# Fitting an antibody to UPF0235 protein Metev_0115

This site on UPF0235 protein Metev_0115 mixes acidic side chains with hydrophobic patches and exposed backbone. An antibody must cover the greasy surfaces while supplying partners for the polar groups it removes from water.

Target sequence: MSLEDAVRKSDNLVVIDISVTPNSKTINVPDNYNQWRNRIEVKLTQKAESGKANNQLIENFSEFFGVNKSSIKITSGEKSSQKSVSVKGLSYDDAVSILKSGLNDLNDL

Starting antibody Fv: VH: QVQLVQSGSELKKPGASVKVSCKASGYDFTTYYLHWVRQAPGQGLEWMGWIQPILGRPTYADDFKGRFVFSLDTSVSTAYLQISSLKAEDTAVYYCARSSIKYRLIAYWGQGTLVTVSS VL: DIVMTQSPLSLPVTPGEPASISCKSSQSRNEYFYDDNNLAWYLQKPGQSPQLLIYWASKRKSGVPDRFSGSGSGTDFTLKISRVEAEDVGVYYCKQSYFGLAFGQGTKLEIK

Modelled complex:
Amino acid sequence: MSLEDAVRKSDNLVVIDISVTPNSKTINVPDNYNQWRNRIEVKLTQKAESGKANNQLIENFSEFFGVNKSSIKITSGEKSSQKSVSVKGLSYDDAVSILKSGLNDLNDL
Amino acid sequence: QVQLVQSGSELKKPGASVKVSCKASGYDFTTYYLHWVRQAPGQGLEWMGWIQPILGRPTYADDFKGRFVFSLDTSVSTAYLQISSLKAEDTAVYYCARSSIKYRLIAYWGQGTLVTVSS
Amino acid sequence: DIVMTQSPLSLPVTPGEPASISCKSSQSRNEYFYDDNNLAWYLQKPGQSPQLLIYWASKRKSGVPDRFSGSGSGTDFTLKISRVEAEDVGVYYCKQSYFGLAFGQGTKLEIK
Repeated sequence: MSLEDAVRKSDNLVVIDISVTPNSKTINVPDNYNQWRNRIEVKLTQKAESGKANNQLIENFSEFFGVNKSSIKITSGEKSSQKSVSVKGLSYDDAVSILKSGLNDLNDL
Repeated sequence: QVQLVQSGSELKKPGASVKVSCKASGYDFTTYYLHWVRQAPGQGLEWMGWIQPILGRPTYADDFKGRFVFSLDTSVSTAYLQISSLKAEDTAVYYCARSSIKYRLIAYWGQGTLVTVSS
Repeated sequence: DIVMTQSPLSLPVTPGEPASISCKSSQSRNEYFYDDNNLAWYLQKPGQSPQLLIYWASKRKSGVPDRFSGSGSGTDFTLKISRVEAEDVGVYYCKQSYFGLAFGQGTKLEIK
């Protein structure tokens, strides 16, 4: 399994399978690719149970992809650590390229 | 090696326009954010905003919403800053800079372009 | 708006002595906490573009001498130079990049 397999094209949007770790010390969006679960790992600082983590997730993906928050929706697993997120206004190839770049972000250092 | 090479200095009159170019090389131009940073003479660094290259979508800092326009030409790996209705207070060095996407760490800067606006 | 406030703004130092620069953020952003991953320090030497020194509040960029150290968390951050050298002259900026970017005003380090 590779990162490409965690992203799907569906009609006019892409769907990204993620695994969320809430209540972390830092925000990491994206944090890693988990080949065993076939999911993009994400760390958030907000708690899972208040909807605050879901809002933080949407805001950080909006910033990361450079799309409006209204283009981001949690399409499954809203109350689960294993979620799917849809993004309007991105092609499959663009979404994969941006995710790969974000996971290699430390190359400048 | 990553390089950002900017166009040369400009001398303009108030009311004119200027377009500063920033040509990128040594990396995939579309996978990093490109920022513009202003430095007026003797002053500190001011972040003007960034442009997301895959979608061509600019984001401007509040003080730079209006007369400042960011654009790209991905066919020549070049970013542009256009300033219209130039004022004397626009006199500054303008830097382009590349950041990582996630942490927005700016490790590569252009050499700067001096724009002088005087009557 | 996030405001990054540096002190002092001017820092004359005798060579070989330590230097310390403070950076504080305003916390004016709606409900997002400050994250050490979003704090960096830059040096602009005379006539040069800025260069990255410290990232994630405390990590030195490759090639930066170990006399430079960063510390702090939350809203209060410090850059220290254990023994100032002539090559350290320039203007130091802190930068926070949570939801946009903001630079501090700069601290001009000079040899007296």

All structures and binding outcomes here are computed, with no affinity measurements behind them. Numbering runs sequentially along each chain. Antibody residues are marked VH or VL, and unmarked residues belong to the target. Each mutant is built from and compared with the reference, the best design so far.

## VH loops along the target's C-terminal helix

Problem: VH Tyr103 hydrogen-bonds to Asn28 and rests against Asp105, while VL Tyr32 has no steady contact. Would a mutant with VH Tyr103Ser and VL Tyr32Asn beat the starting design?

Solution: Probably not; they are predicted to be about even, so the reference stays. The serine hydrogen-bonds to Asp105 and VH Lys102 takes over the bond to Asn28, which may offset the missing ring. VL Asn32 only grazes Gln46.

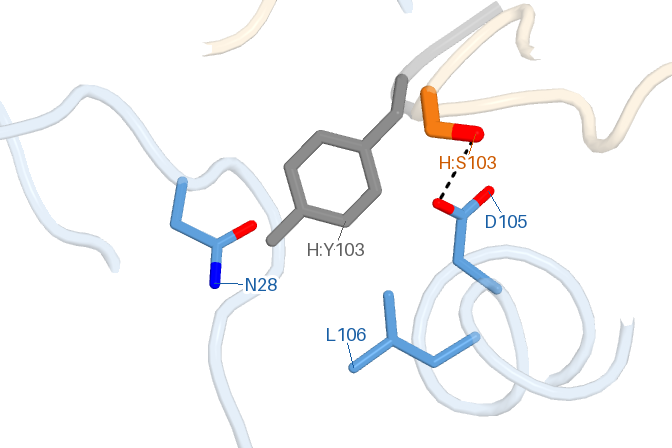
VH Tyr103Ser is shown with the old side chain gray, the new one orange, and target Asn28, Asp105 and Leu106 blue. Here and below, any dashes link polar atoms that lie close in one sampled model; the discussion ignores those that don't recur across predictions.

Problem: VH Ile54 touches Asp94 and Ile98, VH Ser100 hydrogen-bonds to Asp105, and VH Tyr108 grazes Asp108. What is the likely effect of VH Ile54Leu, Ser100Tyr and Tyr108Asp?

Solution: Likely no real change, and none is kept. The leucine preserves the old contacts, while the aspartate finds no partner. VH Tyr100 reaches Leu106 and Leu109 and hydrogen-bonds to Asp108, but VH Arg98 loses its salt bridge there, so gains may cancel losses.

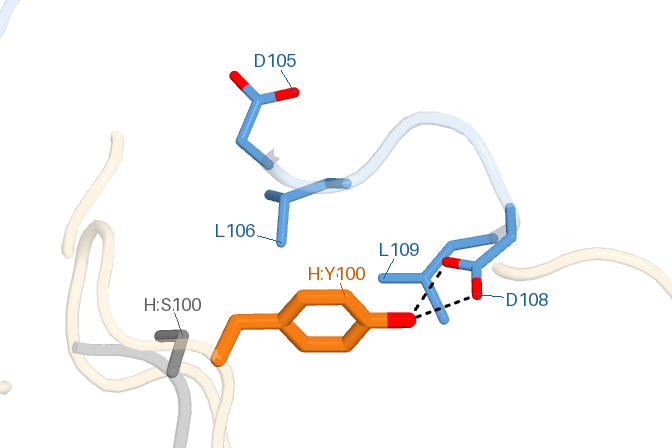
VH Ser100Tyr is shown beside target Asp105, Leu106, Asp108 and Leu109.

Problem: VH Thr30 has no steady contact, and the VH Thr31 backbone hydrogen-bonds to Ser101. Do VH Thr30Arg and Thr31Val strengthen, weaken or preserve binding?

Solution: They strengthen it, by this prediction, and the mutant becomes the reference. The arginine forms a salt bridge with Asp94, and the valine lies against Ser97 and Ser101. Charge pairing and packing could both contribute.

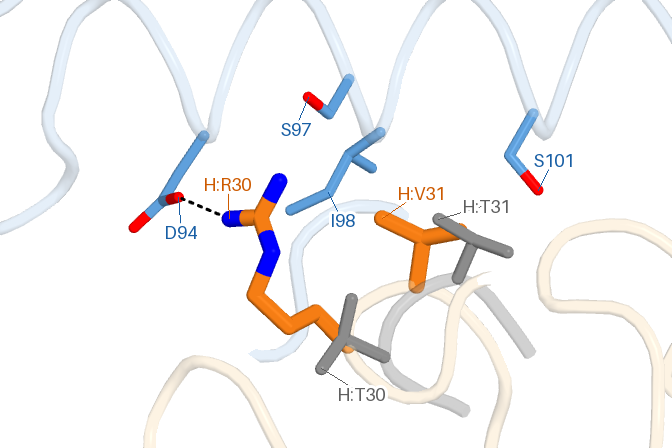
VH Thr30Arg and Thr31Val are shown with target Asp94, Ser97, Ile98 and Ser101.

Problem: VH Ile54 touches Asp94 and Ile98, and VH Ser100 hydrogen-bonds to Asp105. If we make VH Ile54Pro and Ser100Thr, do we lose affinity?

Solution: No, predicted affinity rises, and both substitutions carry forward. The proline still touches Asp94. The threonine keeps the Asp105 bond and also meets Asp108, while VH Tyr32 gains a hydrogen bond to Ser101. Adding a methyl beside the hydroxyl may improve the fit, though proline's stiffness could also help.

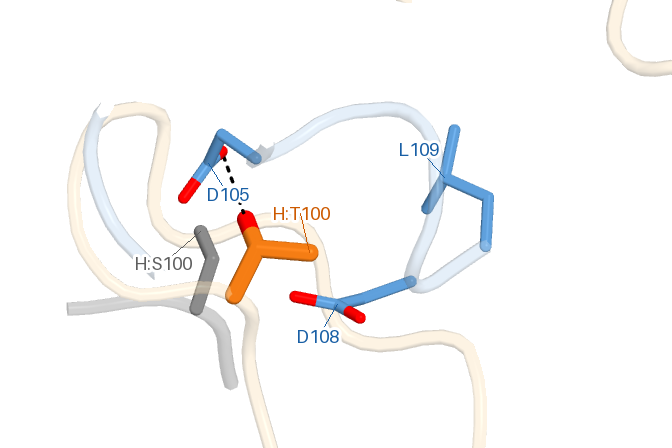
VH Ser100Thr is shown beside target Asp105, Asp108 and Leu109.

Problem: VH Tyr32 hydrogen-bonds to Ser101 and Asp108, VH Tyr108 touches Leu109, and VL Asp35 touches Thr26. Would VH Tyr32Met and Tyr108Phe with VL Asp35Glu beat the reference?

Solution: Probably not; the mutant is predicted to fall short. The methionine only brushes Ser101, the phenylalanine shifts to Asp108, and the glutamate has no steady partner. Losing the VH Tyr32 hydrogen bonds is one plausible cause.

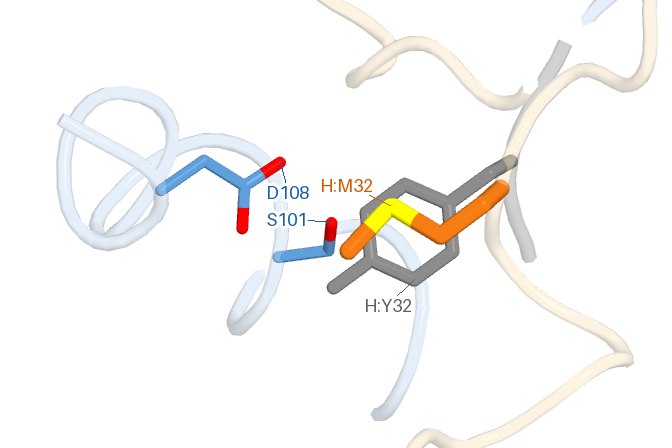
VH Tyr32Met is shown with target Ser101 and Asp108.

## CDR-H3 and its surroundings

Problem: VH Pro54 touches Asp94, while VH Lys102 hydrogen-bonds to Asn28, the Pro30 backbone and, through its own backbone, Asp105. What is the likely effect of VH Pro54Gly and Lys102Asn?

Solution: A large loss in binding is predicted. The glycine loses Asp94, and the asparagine makes only glancing contacts. It is probably too short to replace lysine's reach toward Asn28 and Pro30, and glycine may also loosen CDR-H2.

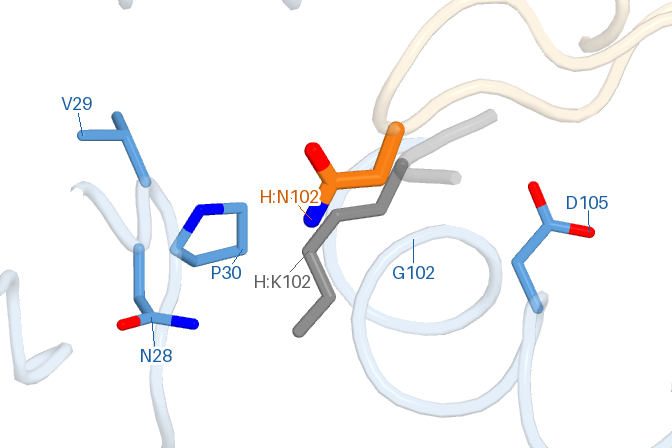
VH Lys102Asn is shown with target Asn28, Val29, Pro30, Gly102 and Asp105.

Problem: VH Tyr103 rests against Asp105 and bonds to it through its backbone; VL Arg29 has no steady contact. What is the best estimate for VH Tyr103Lys with VL Arg29Gly: stronger, weaker or unchanged binding?

Solution: Much weaker, by this prediction. The lysine keeps the backbone bond but loses the packing and forms no salt bridge, and VH Thr100 loses its bond to Asp105. Since serine is tolerated in an earlier mutant, ring loss alone seems an incomplete explanation.

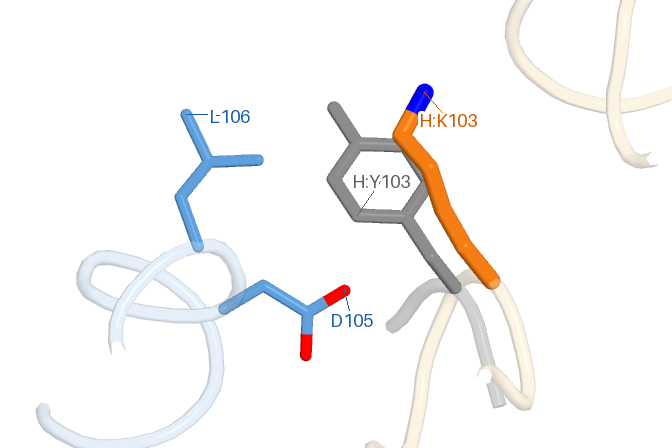
VH Tyr103Lys is shown beside target Asp105 and Leu106.

Problem: VH Tyr103 contacts Asp105, and VH Tyr108 contacts Leu109. If we make VH Tyr103Lys and Tyr108Trp, do we lose affinity?

Solution: Yes, computed affinity falls. The tryptophan covers Asp108 and Leu109, but the lysine only skims Ile27, and VH Tyr32 loses its bonds to Ser101 and Asp108. A lysine between VH Lys102 and VH Arg104 may crowd the loop with positive charge, although neither mutant tests it alone.

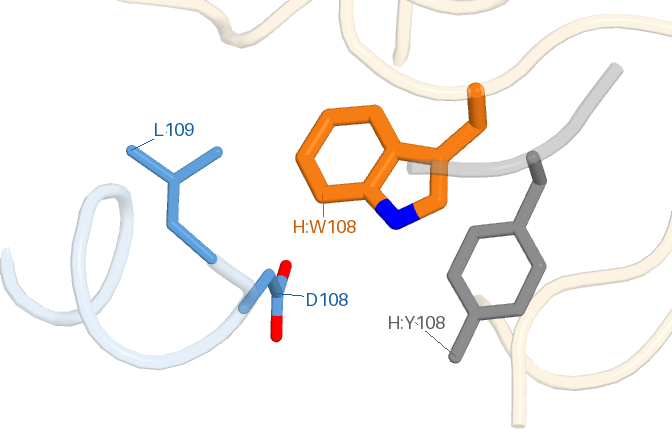
VH Tyr108Trp is shown with target Asp108 and Leu109.

Problem: VH Thr100 hydrogen-bonds to Asp105 and touches Asp108, while VL Glu31 grazes Thr45. Would a mutant with VH Thr100Ile and VL Glu31Asp outdo the reference?

Solution: Probably not; it is predicted to fall far short. The isoleucine meets Asp105, Leu106 and Leu109 without the hydrogen bond, and VH Tyr32 lets go of Asp108. VL Asp31 gains a backbone bond to Gln46. Covering a carboxylate with a side chain that has no hydroxyl may be costly.

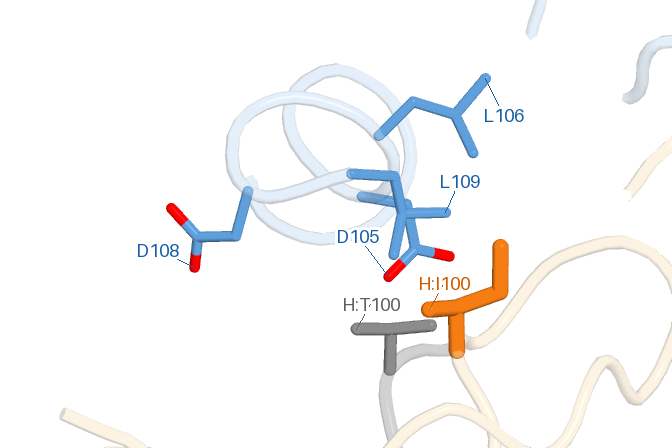
VH Thr100Ile is shown among target Asp105, Leu106, Asp108 and Leu109.

Problem: VH Arg57 grazes the Gly66 loop, and VL Phe33 touches Ile27. VH Ile101 lies against Phe64 and Ile98, its backbone bonded to Asp105. What is the likely effect of VH Arg57Gly and Ile101Pro with VL Phe33Gly?

Solution: A loss in binding is expected. VH Gly57 barely reaches Gly66, VL Gly33 bonds backbone to backbone with Ile27, and the proline rests only on Ser101. Proline has no backbone NH to offer Asp105, which probably contributes.

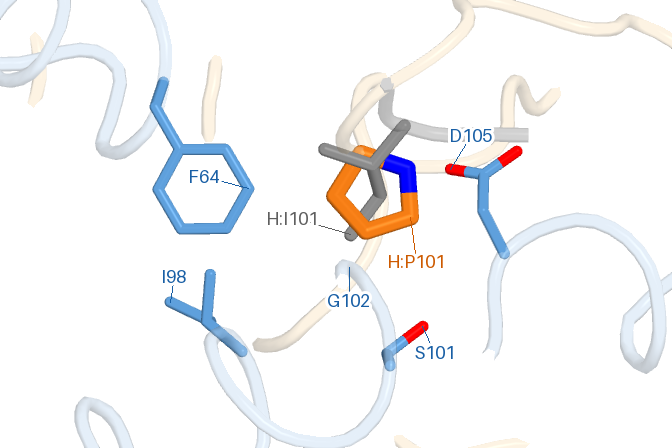
VH Ile101Pro is shown with target Phe64, Ile98, Ser101, Gly102 and Asp105.

Problem: VH Val31 touches Ser97 and Ile98, VH Leu105 touches Leu109, and VL Arg29 has no steady partner. Do VH Val31Asn and Leu105Asp with VL Arg29Tyr strengthen, weaken or preserve binding?

Solution: They weaken it greatly, by this prediction. The complex cannot be placed reliably, so contacts offer no explanation. Replacing hydrophobic side chains with polar ones, including an acid near an acidic helix, is a possible cause.

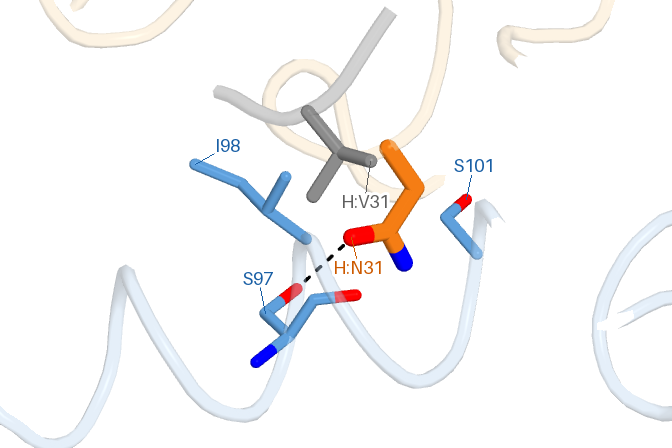
VH Val31Asn is shown with target Ser97, Ile98 and Ser101.

## CDR-H2, CDR-L1 and the CDR-H3 loop between them

Problem: VH Gln52 hydrogen-bonds to the Glu63 backbone, VH Pro54 touches Asp94, and VL Tyr34 bonds backbone to backbone with Ile27. If we make VH Gln52Arg and Pro54Ala with VL Tyr34Asp, do we lose affinity?

Solution: No, modelled affinity rises, and this mutant replaces the reference that has stood since VH Ser100Thr. The arginine hydrogen-bonds to the backbones of Phe64 and Phe65 and lies against Ile98. The alanine keeps Asp94, while the aspartate only grazes Ile27. Arginine plausibly suits the exposed carbonyls at a helix end, but its share of the gain is not isolated.

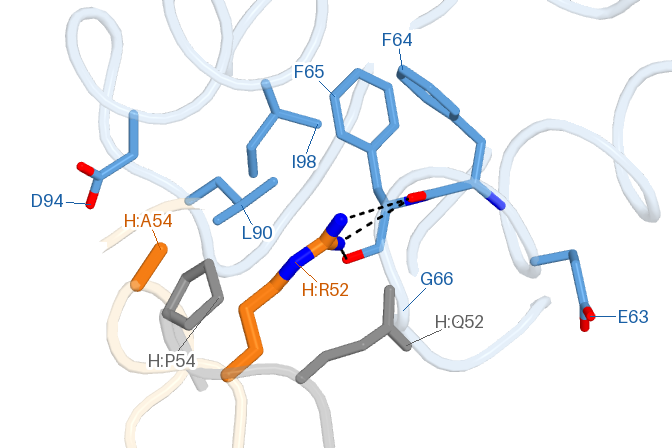
VH Gln52Arg and Pro54Ala are shown with target Glu63, Phe64, Phe65, Asp94 and Ile98.

Problem: VH Ala107 grazes Leu109. VL Glu31 now makes a salt bridge with Lys52 and a backbone bond to Gln46. Would VH Ala107Pro with VL Glu31Arg beat the reference?

Solution: Probably not; they are predicted to be about even, and the reference stays. The proline settles against Leu109. The arginine keeps the Gln46 bond but puts positive charge near Lys52, so better packing may balance poorer electrostatics.

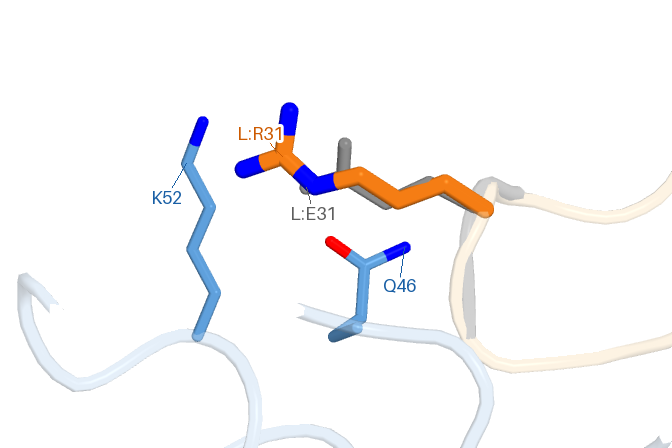
VL Glu31Arg is shown beside target Gln46 and Lys52.

Problem: VH Ile101 contacts Phe64, Ser101, Gly102 and Asp105, and VL Glu31 pairs with Lys52. VL Tyr32 now lies along the target's Lys52 helix, hydrogen-bonding to Asn55, Gln56 and Asn60. What is the likely effect of VH Ile101Pro with VL Glu31Arg and Tyr32Gly?

Solution: A large loss in binding is predicted. The proline retains only Ser101, the arginine skims Ile27, and the glycine skims Thr45. The mutant appears to give up anchors on both chains at once.

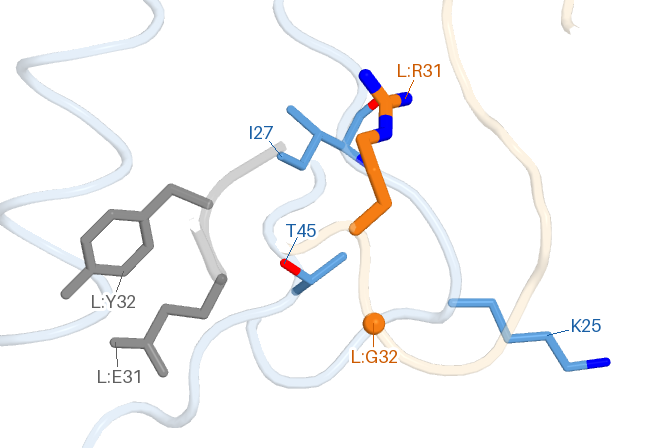
VL Tyr32Gly and Glu31Arg are shown near target Lys25, Ile27 and Thr45, with the old binder laid onto the new pose.

Problem: VH Ile101 spans Phe64 and Asp105, and VL Tyr32 covers the Asn55 patch. Do VH Ile101Pro and VL Tyr32Gly, with VL Glu31 retained, strengthen, weaken or preserve binding?

Solution: They weaken it, by this prediction. The proline again touches only Ser101, the glycine has no steady contact, and VL Glu31 loses its bonds to Gln46 and Lys52. The drop is smaller than in the preceding mutant, suggesting that VL Glu31Arg adds harm in this background despite being tolerated earlier.

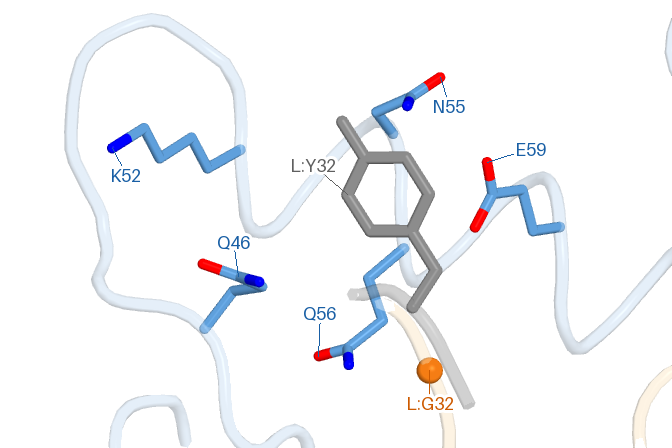
VL Tyr32Gly is shown with target Gln46, Lys52, Asn55, Gln56 and Glu59.

Problem: VH Tyr32 touches Ser101, VH Ile101 sits among Phe64, Ser101 and Gly102, and VH Lys102 bonds to Asn28 and the Pro30 backbone. If we make VH Tyr32Arg, Ile101Leu and Lys102Asp, do we lose affinity?

Solution: Yes, predicted affinity falls sharply, and no dependable bound structure emerges to show why. Reversing the lysine's charge near Asp105 is a reasonable suspect, but the other substitutions may contribute.

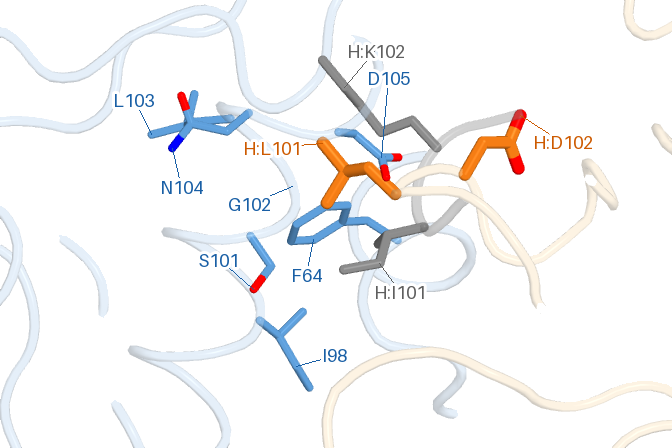
VH Ile101Leu and Lys102Asp are laid onto the earlier design's pose, beside target Phe64, Ile98, Ser101, Gly102 and Asp105.

## The whole interface

The best design carries VH Thr30Arg, Thr31Val, Gln52Arg, Ile54Ala and Ser100Thr, plus VL Tyr34Asp. It is predicted to bind far better than the start, and its interface is modelled with confidence.

Final sequence: VH: QVQLVQSGSELKKPGASVKVSCKASGYDFRVYYLHWVRQAPGQGLEWMGWIRPALGRPTYADDFKGRFVFSLDTSVSTAYLQISSLKAEDTAVYYCARSTIKYRLIAYWGQGTLVTVSS VL: DIVMTQSPLSLPVTPGEPASISCKSSQSRNEYFDDDNNLAWYLQKPGQSPQLLIYWASKRKSGVPDRFSGSGSGTDFTLKISRVEAEDVGVYYCKQSYFGLAFGQGTKLEIK

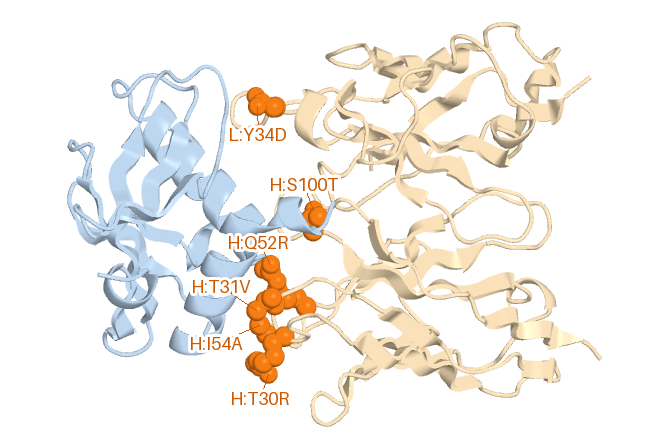
The final complex is shown with the target pale blue, the binder pale orange, and side chains that differ from the start as orange spheres.

Because substitutions come in groups, preferences at single positions remain inferences. At the center, the predictions favor a small hydroxyl-bearing residue at VH 100, a hydrophobic residue with a free backbone NH at VH 101, and lysine at VH 102 to reach Asn28 and Pro30. VH Arg104 pairs with Glu63, though no mutant tests it.

Around that center, they favor arginine at VH 30 for Asp94 and at VH 52 for the Phe64 and Phe65 backbones, with valine at VH 31 and tyrosine at VH 32 along the helix. VH 54 accepts several nonpolar side chains. In the final pose, VL Tyr32 covers the Asn55 patch while VL Glu31 pairs with Lys52.

The predictions disfavor mutants carrying isoleucine at VH 100, proline at VH 101, asparagine or aspartate at VH 102, lysine at VH 103, or glycine at VL 32. Even on this acidic surface, added positive charge appears useful only where it has a specific partner.